# Designing a minibinder against ribosome-binding factor A

The binder covers a broad surface of bacterial ribosome-binding factor A, running from a helix near the N-terminus, across exposed strands and their loops, to the C-terminal helix and tail. Every structure and outcome here is computed from a model of the complex, and none is measured.

Target sequence: MSHRVLQLNSLIQQELSRAFLTEVSLNRHALTTIAKVETSRDLDHAKIWVSVLPLEKGQNILKTLQKNAGRLQSFLNARLVLRKIPRLKFVLDATELKADRINRLLDAEFPKEV

Starting binder, 78 residues: NDIKITDKDLEELVNAKSNEELVKVGKKVFKKLMKSSEEEAIKFLKKFQEKSIDSKRLQKLLDLLMRLYNEHLKEQAQ

In silico complex, binder last:
Amino acid sequence: MSHRVLQLNSLIQQELSRAFLTEVSLNRHALTTIAKVETSRDLDHAKIWVSVLPLEKGQNILKTLQKNAGRLQSFLNARLVLRKIPRLKFVLDATELKADRINRLLDAEFPKEV
Amino acid sequence: NDIKITDKDLEELVNAKSNEELVKVGKKVFKKLMKSSEEEAIKFLKKFQEKSIDSKRLQKLLDLLMRLYNEHLKEQAQ
């Protein structure tokens, strides 16, 4: 994966995370975050992996994001000064983690610095 | 040892200076979340989301806590 695409993934994730807080009316009884962004090499589309709590509300949240895709696309287009901005595709990330693994997961995600 | 999750817990997460401190506070927070109602946990995590918007490190912790809490809810349902 090129350095350019990794930088674009990060920019898209940052701006859409802000848009989720300000530009769409998501279910107030659910928490919605962007887990990761995967932009195609030709910059044609970007897959936005969305994490939802509780997960049972995930498909309804995904429908709301799809309904607002134009608004979210416009928000992104206005904030990123790029010649081509990928078309957004929202996908639900239903990956589960076991709670009894929390110590190992935290140590892996946040290794001691020195 | 306090059962109830509070804004002080949120401050400890946001102000953690090292990965060691963040892990320690994160474990404590998760134990409190497991004892909280779904409504209380979501309310706390939404506040954390707002405070983490400019920190990739905190965003990673938020994602981890969300996924672990989803598993907790699944276990409670059956």

Substitutions are always in the binder. Each variant is built on and compared with the current lead, the best design so far, beginning with the starting binder.

## Asn1Glu/Met66Phe

Asn1 has no lasting target contact, while Met66, in helix 4, lies against the target's Leu31, Thr33, Ser51, Val52 and Leu53. What follows from an acidic first residue and a ring at 66?

Result: Computed binding goes down sharply, and the model cannot place the binder with confidence. A rigid ring may crowd the target's strands, though the two substitutions are not tested separately.

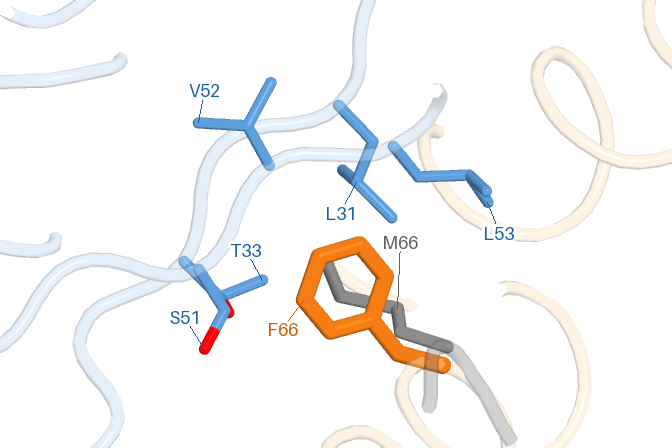
Met66Phe beside target Leu31, Thr33 and Ser51 to Leu53, with the old side chain gray, the new one orange and target residues blue. Each close-up shows one of several predicted models, with close polar atoms joined by dashes; some don't hold up in repeat predictions, and the text doesn't count them.

## Met66Ala/Leu68Ala

Met66 covers those same strands, and Leu68 touches the target's Leu97 and Ile102. What happens when both shrink to alanine?

Result: The pair is predicted to be beneficial and becomes the current lead. Ala66 only grazes target Leu31 and Leu53, while Ala68 keeps both of leucine's partners. Nearby, binder Lys27 gains a salt bridge to target Asp107. Less bulk may let helix 4 settle more comfortably, but neither alanine can be credited alone.

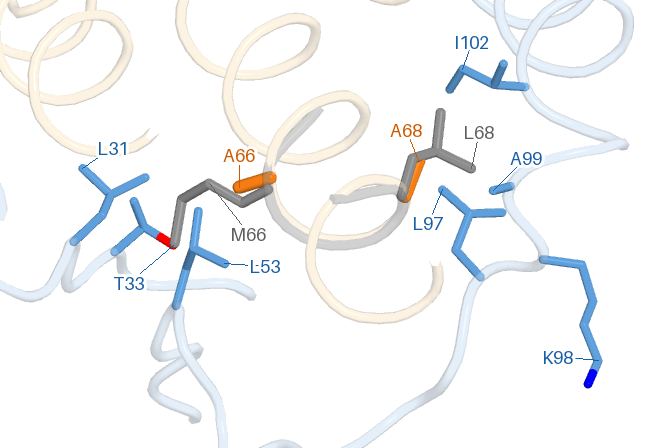
Met66Ala/Leu68Ala with target Leu31, Leu53, Leu97 and Ile102.

## Lys27Gly/Lys60Asn

Lys27, in helix 2, touches the target's Asn103 and pairs with Asp107. Lys60, in helix 4, rests on target Glu109 and Phe110. How does the design fare without these lysines?

Result: The change is predicted to be neutral, so the lead stays. Both replacements barely reach the target, while binder Asp63 gains a hydrogen bond to target Thr33. The lysines may contribute little, or gains elsewhere may offset their loss.

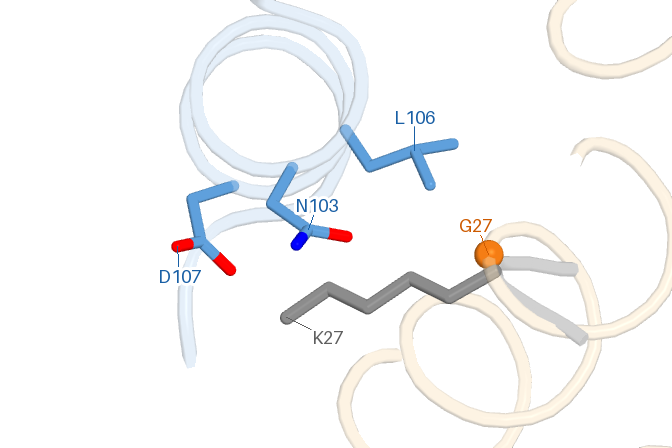
Lys27Gly with target Asn103, Leu106 and Asp107.

## Leu64Met

Leu64, in helix 4, contacts the target's Leu97 and Glu109. What does a longer, unbranched side chain do here?

Result: This variant is predicted to bind more tightly and becomes the current lead. Met64 keeps both contacts and adds Leu105 and Leu106 on the target's C-terminal helix. Its reach and flexibility probably let it cover more of this hydrophobic patch.

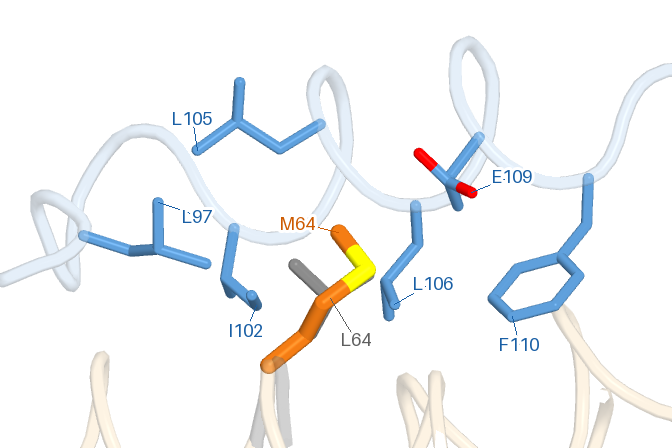
Leu64Met with target Leu97, Leu105, Leu106 and Glu109.

## Ile42Tyr

Ile42, in helix 3, sits against the target's His29, Ala30, Leu53 and Pro54. How does a large ring with a hydroxyl compare?

Result: The calculation disfavors it, and isoleucine stays. Tyr42 hydrogen-bonds to the backbone of target Arg28 and Ala30 and touches Leu31, but leaves Leu53 and Pro54. The new polar bonds apparently do not repay the lost nonpolar packing.

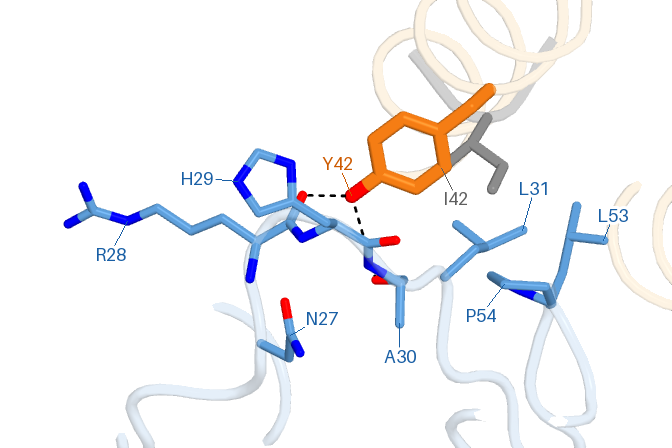
Ile42Tyr with target Arg28 to Leu31, Leu53 and Pro54.

## Arg67Gly/Glu71Asp

In helix 4, Arg67 forms a salt bridge with the target's Asp93, bonds to the Thr95 backbone and touches Glu96 and Leu97. Glu71 meets target Glu96, Lys98 and the Ala99 backbone. What if both are shortened?

Result: Computed binding is essentially unchanged, and the lead stays. Gly67 retains only a faint contact with target Leu97, while Asp71 keeps the Ala99 bond and forms a salt bridge with Lys98. Either arginine's network matters little, or the new contacts compensate.

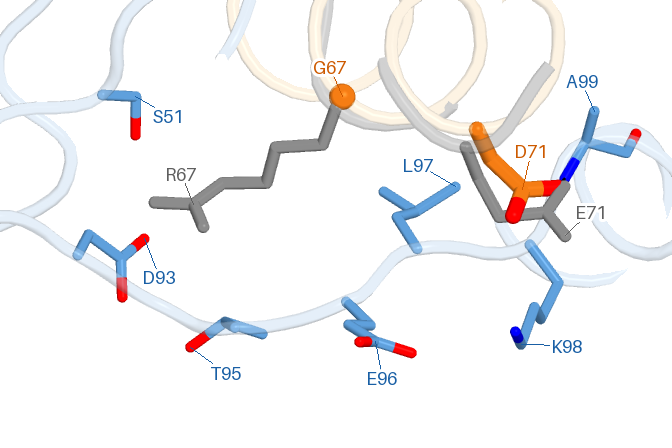
Arg67Gly/Glu71Asp with target Asp93 and Thr95 to Ala99.

## Lys60Thr

Lys60 lies along the target's Glu109 and Phe110. What is the effect of a short, uncharged threonine?

Result: The calculation has no preference, so lysine remains. Thr60 touches both of the same residues, suggesting that neither length nor positive charge is needed here.

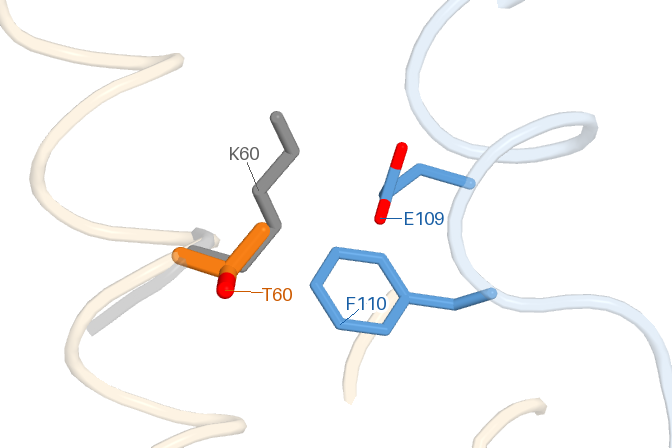
Lys60Thr with target Glu109 and Phe110.

## Lys27Asn

Lys27 contacts the target's Asn103 and pairs with Asp107. Does it matter if an amide replaces the charge?

Result: Predicted binding holds steady, and the lead is retained. Asn27 still touches target Asn103 but loses the salt bridge. Together with the earlier glycine, this suggests a dispensable ion pair, perhaps because water competes for both charges.

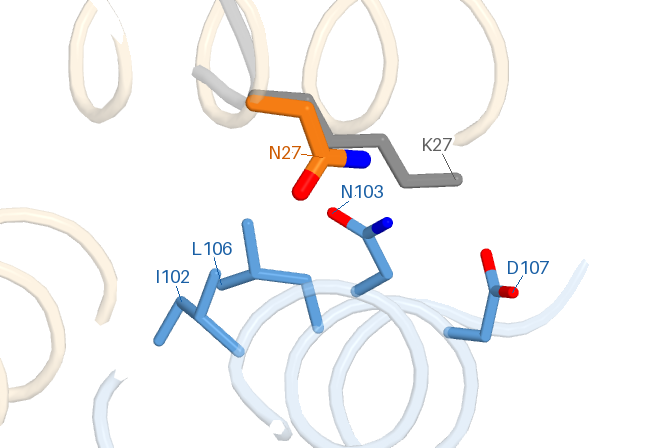
Lys27Asn with target Asn103 and Asp107.

## Arg67Tyr/Asn70Lys

Arg67 engages the target's Asp93 and Thr95 to Leu97. Asn70, a helical turn away, hydrogen-bonds to the backbone of target Val52 and Leu55 and touches Leu53. How do tyrosine and lysine fare here?

Result: This is expected to be a much weaker binder and is dropped. Tyr67 spreads onto target Ala35 and Ser51 and hydrogen-bonds to Asp93. Lys70 bonds to target Ser51 and the Val52 backbone but loses Leu55. Since a glycine at 67 was tolerated, losing Asn70 is a plausible cause, although tyrosine's bulk could also contribute.

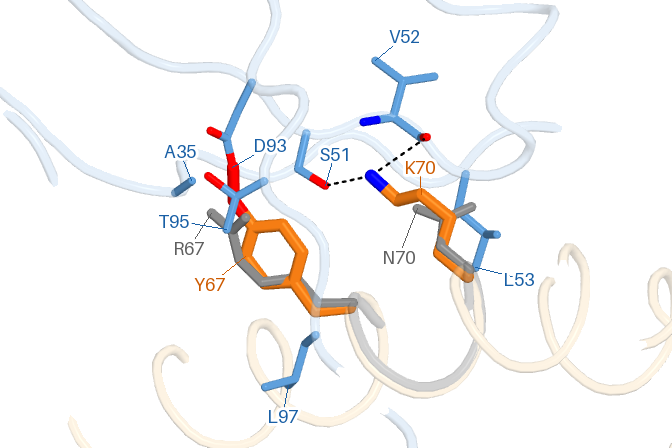
Arg67Tyr/Asn70Lys with target Ala35, Ser51, Val52, Asp93 and Leu97.

## Lys56Asp

Lys56, early in helix 4, hydrogen-bonds to the target's Ser10. What does reversing its charge do?

Result: The substitution is predicted to be neutral and is not kept. Asp56 loses the bond and only brushes target Gln14, so this peripheral contact seems to count for little.

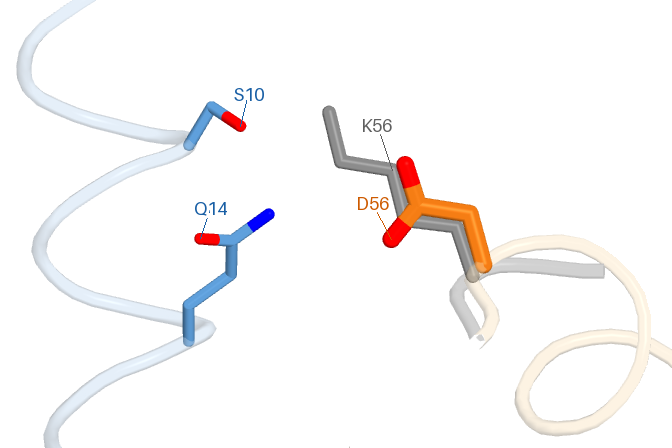
Lys56Asp with target Ser10 and Gln14.

## Ile53Gln

Ile53, in helix 3, lies on the target's Ser17, Arg18 and Leu21, and its backbone bonds to Gln14. How does a polar side chain compare?

Result: Computed binding hardly moves, and the lead stays. Gln53 keeps target Ser17 and Leu21 while losing the other two contacts. Its methylene groups may supply enough nonpolar surface.

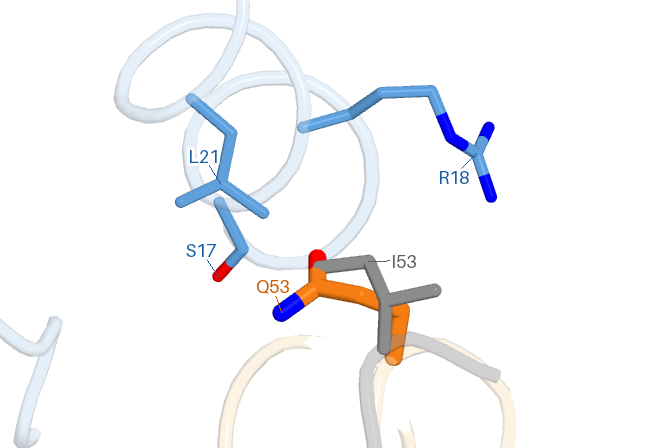
Ile53Gln with target Ser17, Arg18 and Leu21.

## Leu61Val

Leu61, in helix 4, is one of several binder residues around the target's Phe110. What happens with one carbon fewer?

Result: The variant is predicted to bind about as well as the lead, which is retained. Val61 still meets the ring, although binder Arg57 loses touch with it. The smaller hydrophobic group appears sufficient.

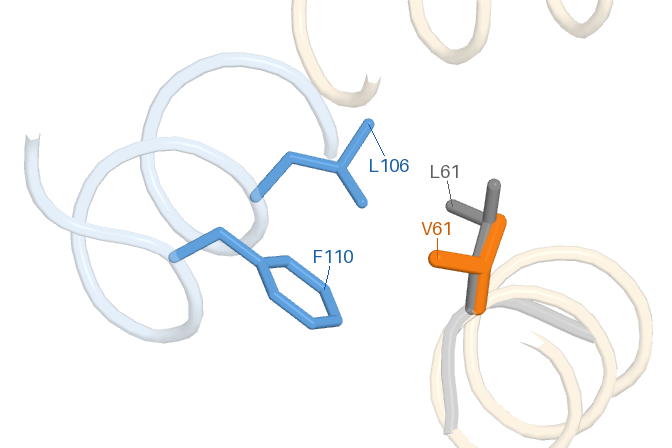
Leu61Val with target Leu106 and Phe110.

## Tyr69Phe

Tyr69, in helix 4, rests against the target's Leu53. What does removing its hydroxyl change?

Result: The calculation rates the two alike, and tyrosine remains. Phe69 makes the same contact, which implies that the ring supplies the packing.

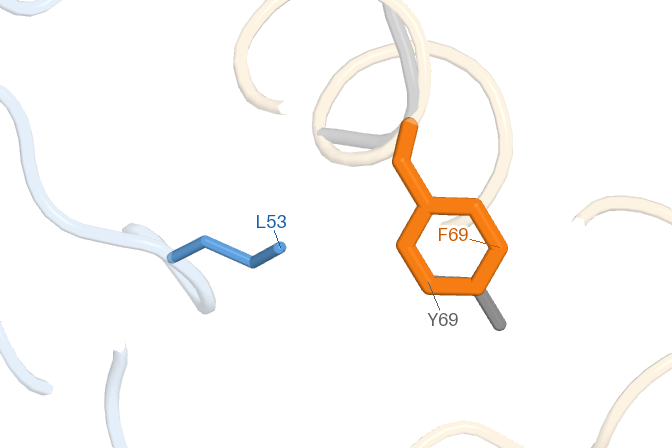
Tyr69Phe with target Leu53.

## Ile53Val

Ile53 spans the target's Ser17, Arg18 and Leu21, with a backbone bond to Gln14. How does a smaller branched residue fare?

Result: This too is predicted to be neutral, leaving the lead in place. Val53 touches only target Arg18 and Leu21. Glutamine and valine both preserve the Leu21 contact, and the position seems undemanding otherwise.

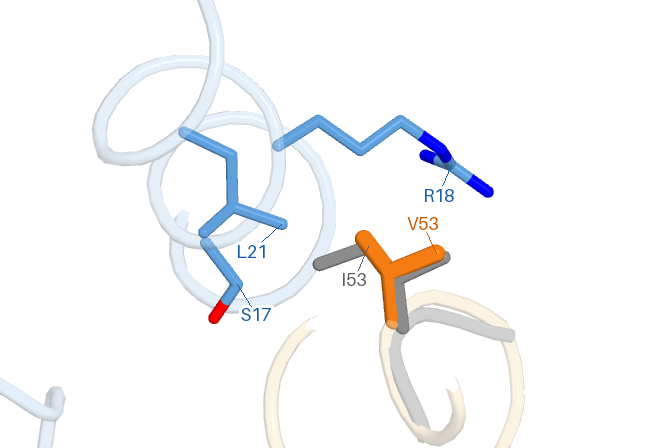
Ile53Val with target Ser17, Arg18 and Leu21.

## Ser18Ala

Ser18, in the loop before helix 2, just grazes the target's Glu113. What if it becomes alanine?

Result: Computed binding stays level, and serine is kept. Ala18 has no persistent target contact, but there was probably little to lose.

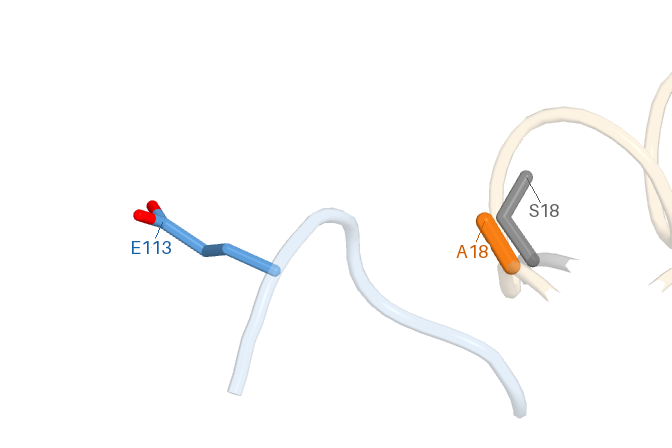
Ser18Ala with target Glu113.

## Asp54Asn

Asp54, between helices 3 and 4, makes only a glancing contact with the target's Gln14 in the current lead. What does neutralizing it do?

Result: The variant is neither favored nor disfavored by the calculation and is not adopted. Asn54 gains a hydrogen bond to target Arg18, which may be too exposed to add much.

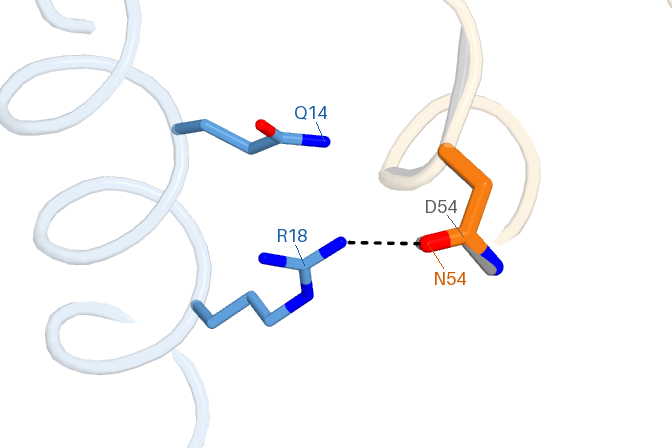
Asp54Asn with target Gln14 and Arg18.

## Leu45Ile/Met64Ala

Leu45, in helix 3, touches the target's Leu31, and Met64 covers Leu97, Leu105, Leu106 and Glu109. What comes of reshaping one and shortening the other?

Result: The pair is predicted to be strongly deleterious and is discarded. Ile45 still meets target Leu31, but Ala64 barely reaches the hydrophobic patch, and binder Leu62 loses target Leu31 and Thr33. Given the earlier gain from methionine, an underfilled site at 64 is the likelier cause, though Ile45 may share responsibility.

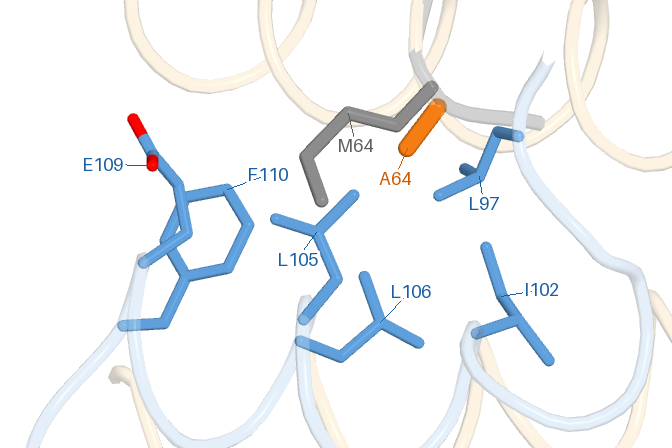
Met64Ala with target Leu97, Ile102, Leu105 and Leu106.

## Arg67Asn/Asn70Ile

Arg67 pairs with the target's Asp93 and bonds to the Thr95 backbone, while Asn70 bonds to the backbone of Val52 and Leu55. What happens with an amide at 67 and a hydrophobic residue at 70?

Result: Computed binding goes down steeply, so the lead stays. Asn67 bonds to target Ser51 and touches Leu97. Ile70 lies against target Leu53 and Leu55, but its side chain cannot form hydrogen bonds. Both variants that replace Asn70 fare far worse, which points to its paired backbone bonds, though each also changes Arg67.

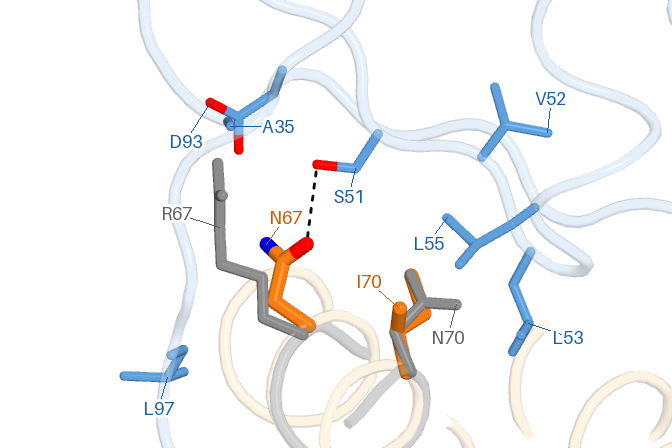
Arg67Asn/Asn70Ile with target Ser51, Val52, Leu55 and Asp93.

## Lys74Thr

Lys74, late in helix 4, forms a salt bridge with the target's Glu96. How does threonine compare?

Result: Predicted binding is about the same, and lysine stays. Thr74 hydrogen-bonds to the same glutamate, so a neutral polar partner appears adequate.

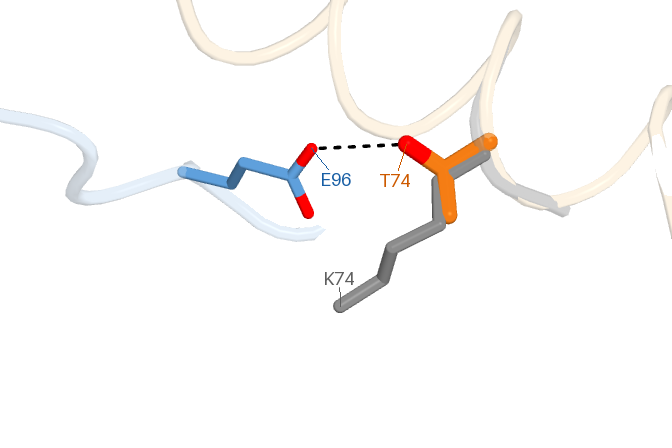
Lys74Thr with target Glu96.

## The final design

The best design carries Leu64Met/Met66Ala/Leu68Ala. It has a confidently modelled interface and is predicted to bind much more tightly than the starting binder.

Final sequence: NDIKITDKDLEELVNAKSNEELVKVGKKVFKKLMKSSEEEAIKFLKKFQEKSIDSKRLQKLLDMLARAYNEHLKEQAQ

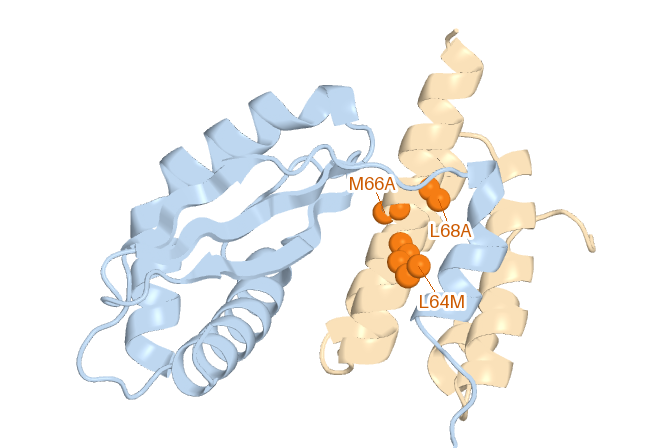
The final complex, with the target pale blue, the binder pale orange and side chains that differ from the start as orange spheres.

## What this target wants

The predictions favor a close fit along binder helix 4. Position 64 suits a long, flexible hydrophobic residue, with methionine reaching the target's Leu97, Leu105 and Leu106. Small residues at 66 and 68 are favored as a pair. Asparagine at 70, bonded to the target's Val52 and Leu55 backbone, appears worth preserving, and in helix 3, position 42 prefers isoleucine against target Leu53 and Pro54.

Binder Leu22, Val23 and Leu61 pack around target Phe110, where valine also serves at 61 and the other two are untested. An aromatic ring at 69 meets target Leu53 with or without a hydroxyl. Positions 18, 27, 53, 54, 56, 60 and 74 tolerate the replacements tried, and gaining or losing a peripheral polar bond makes little computed difference.

The predictions argue against tyrosine at 42 and, on the less certain evidence of paired substitutions, against phenylalanine at 66, alanine at 64 and replacing Asn70.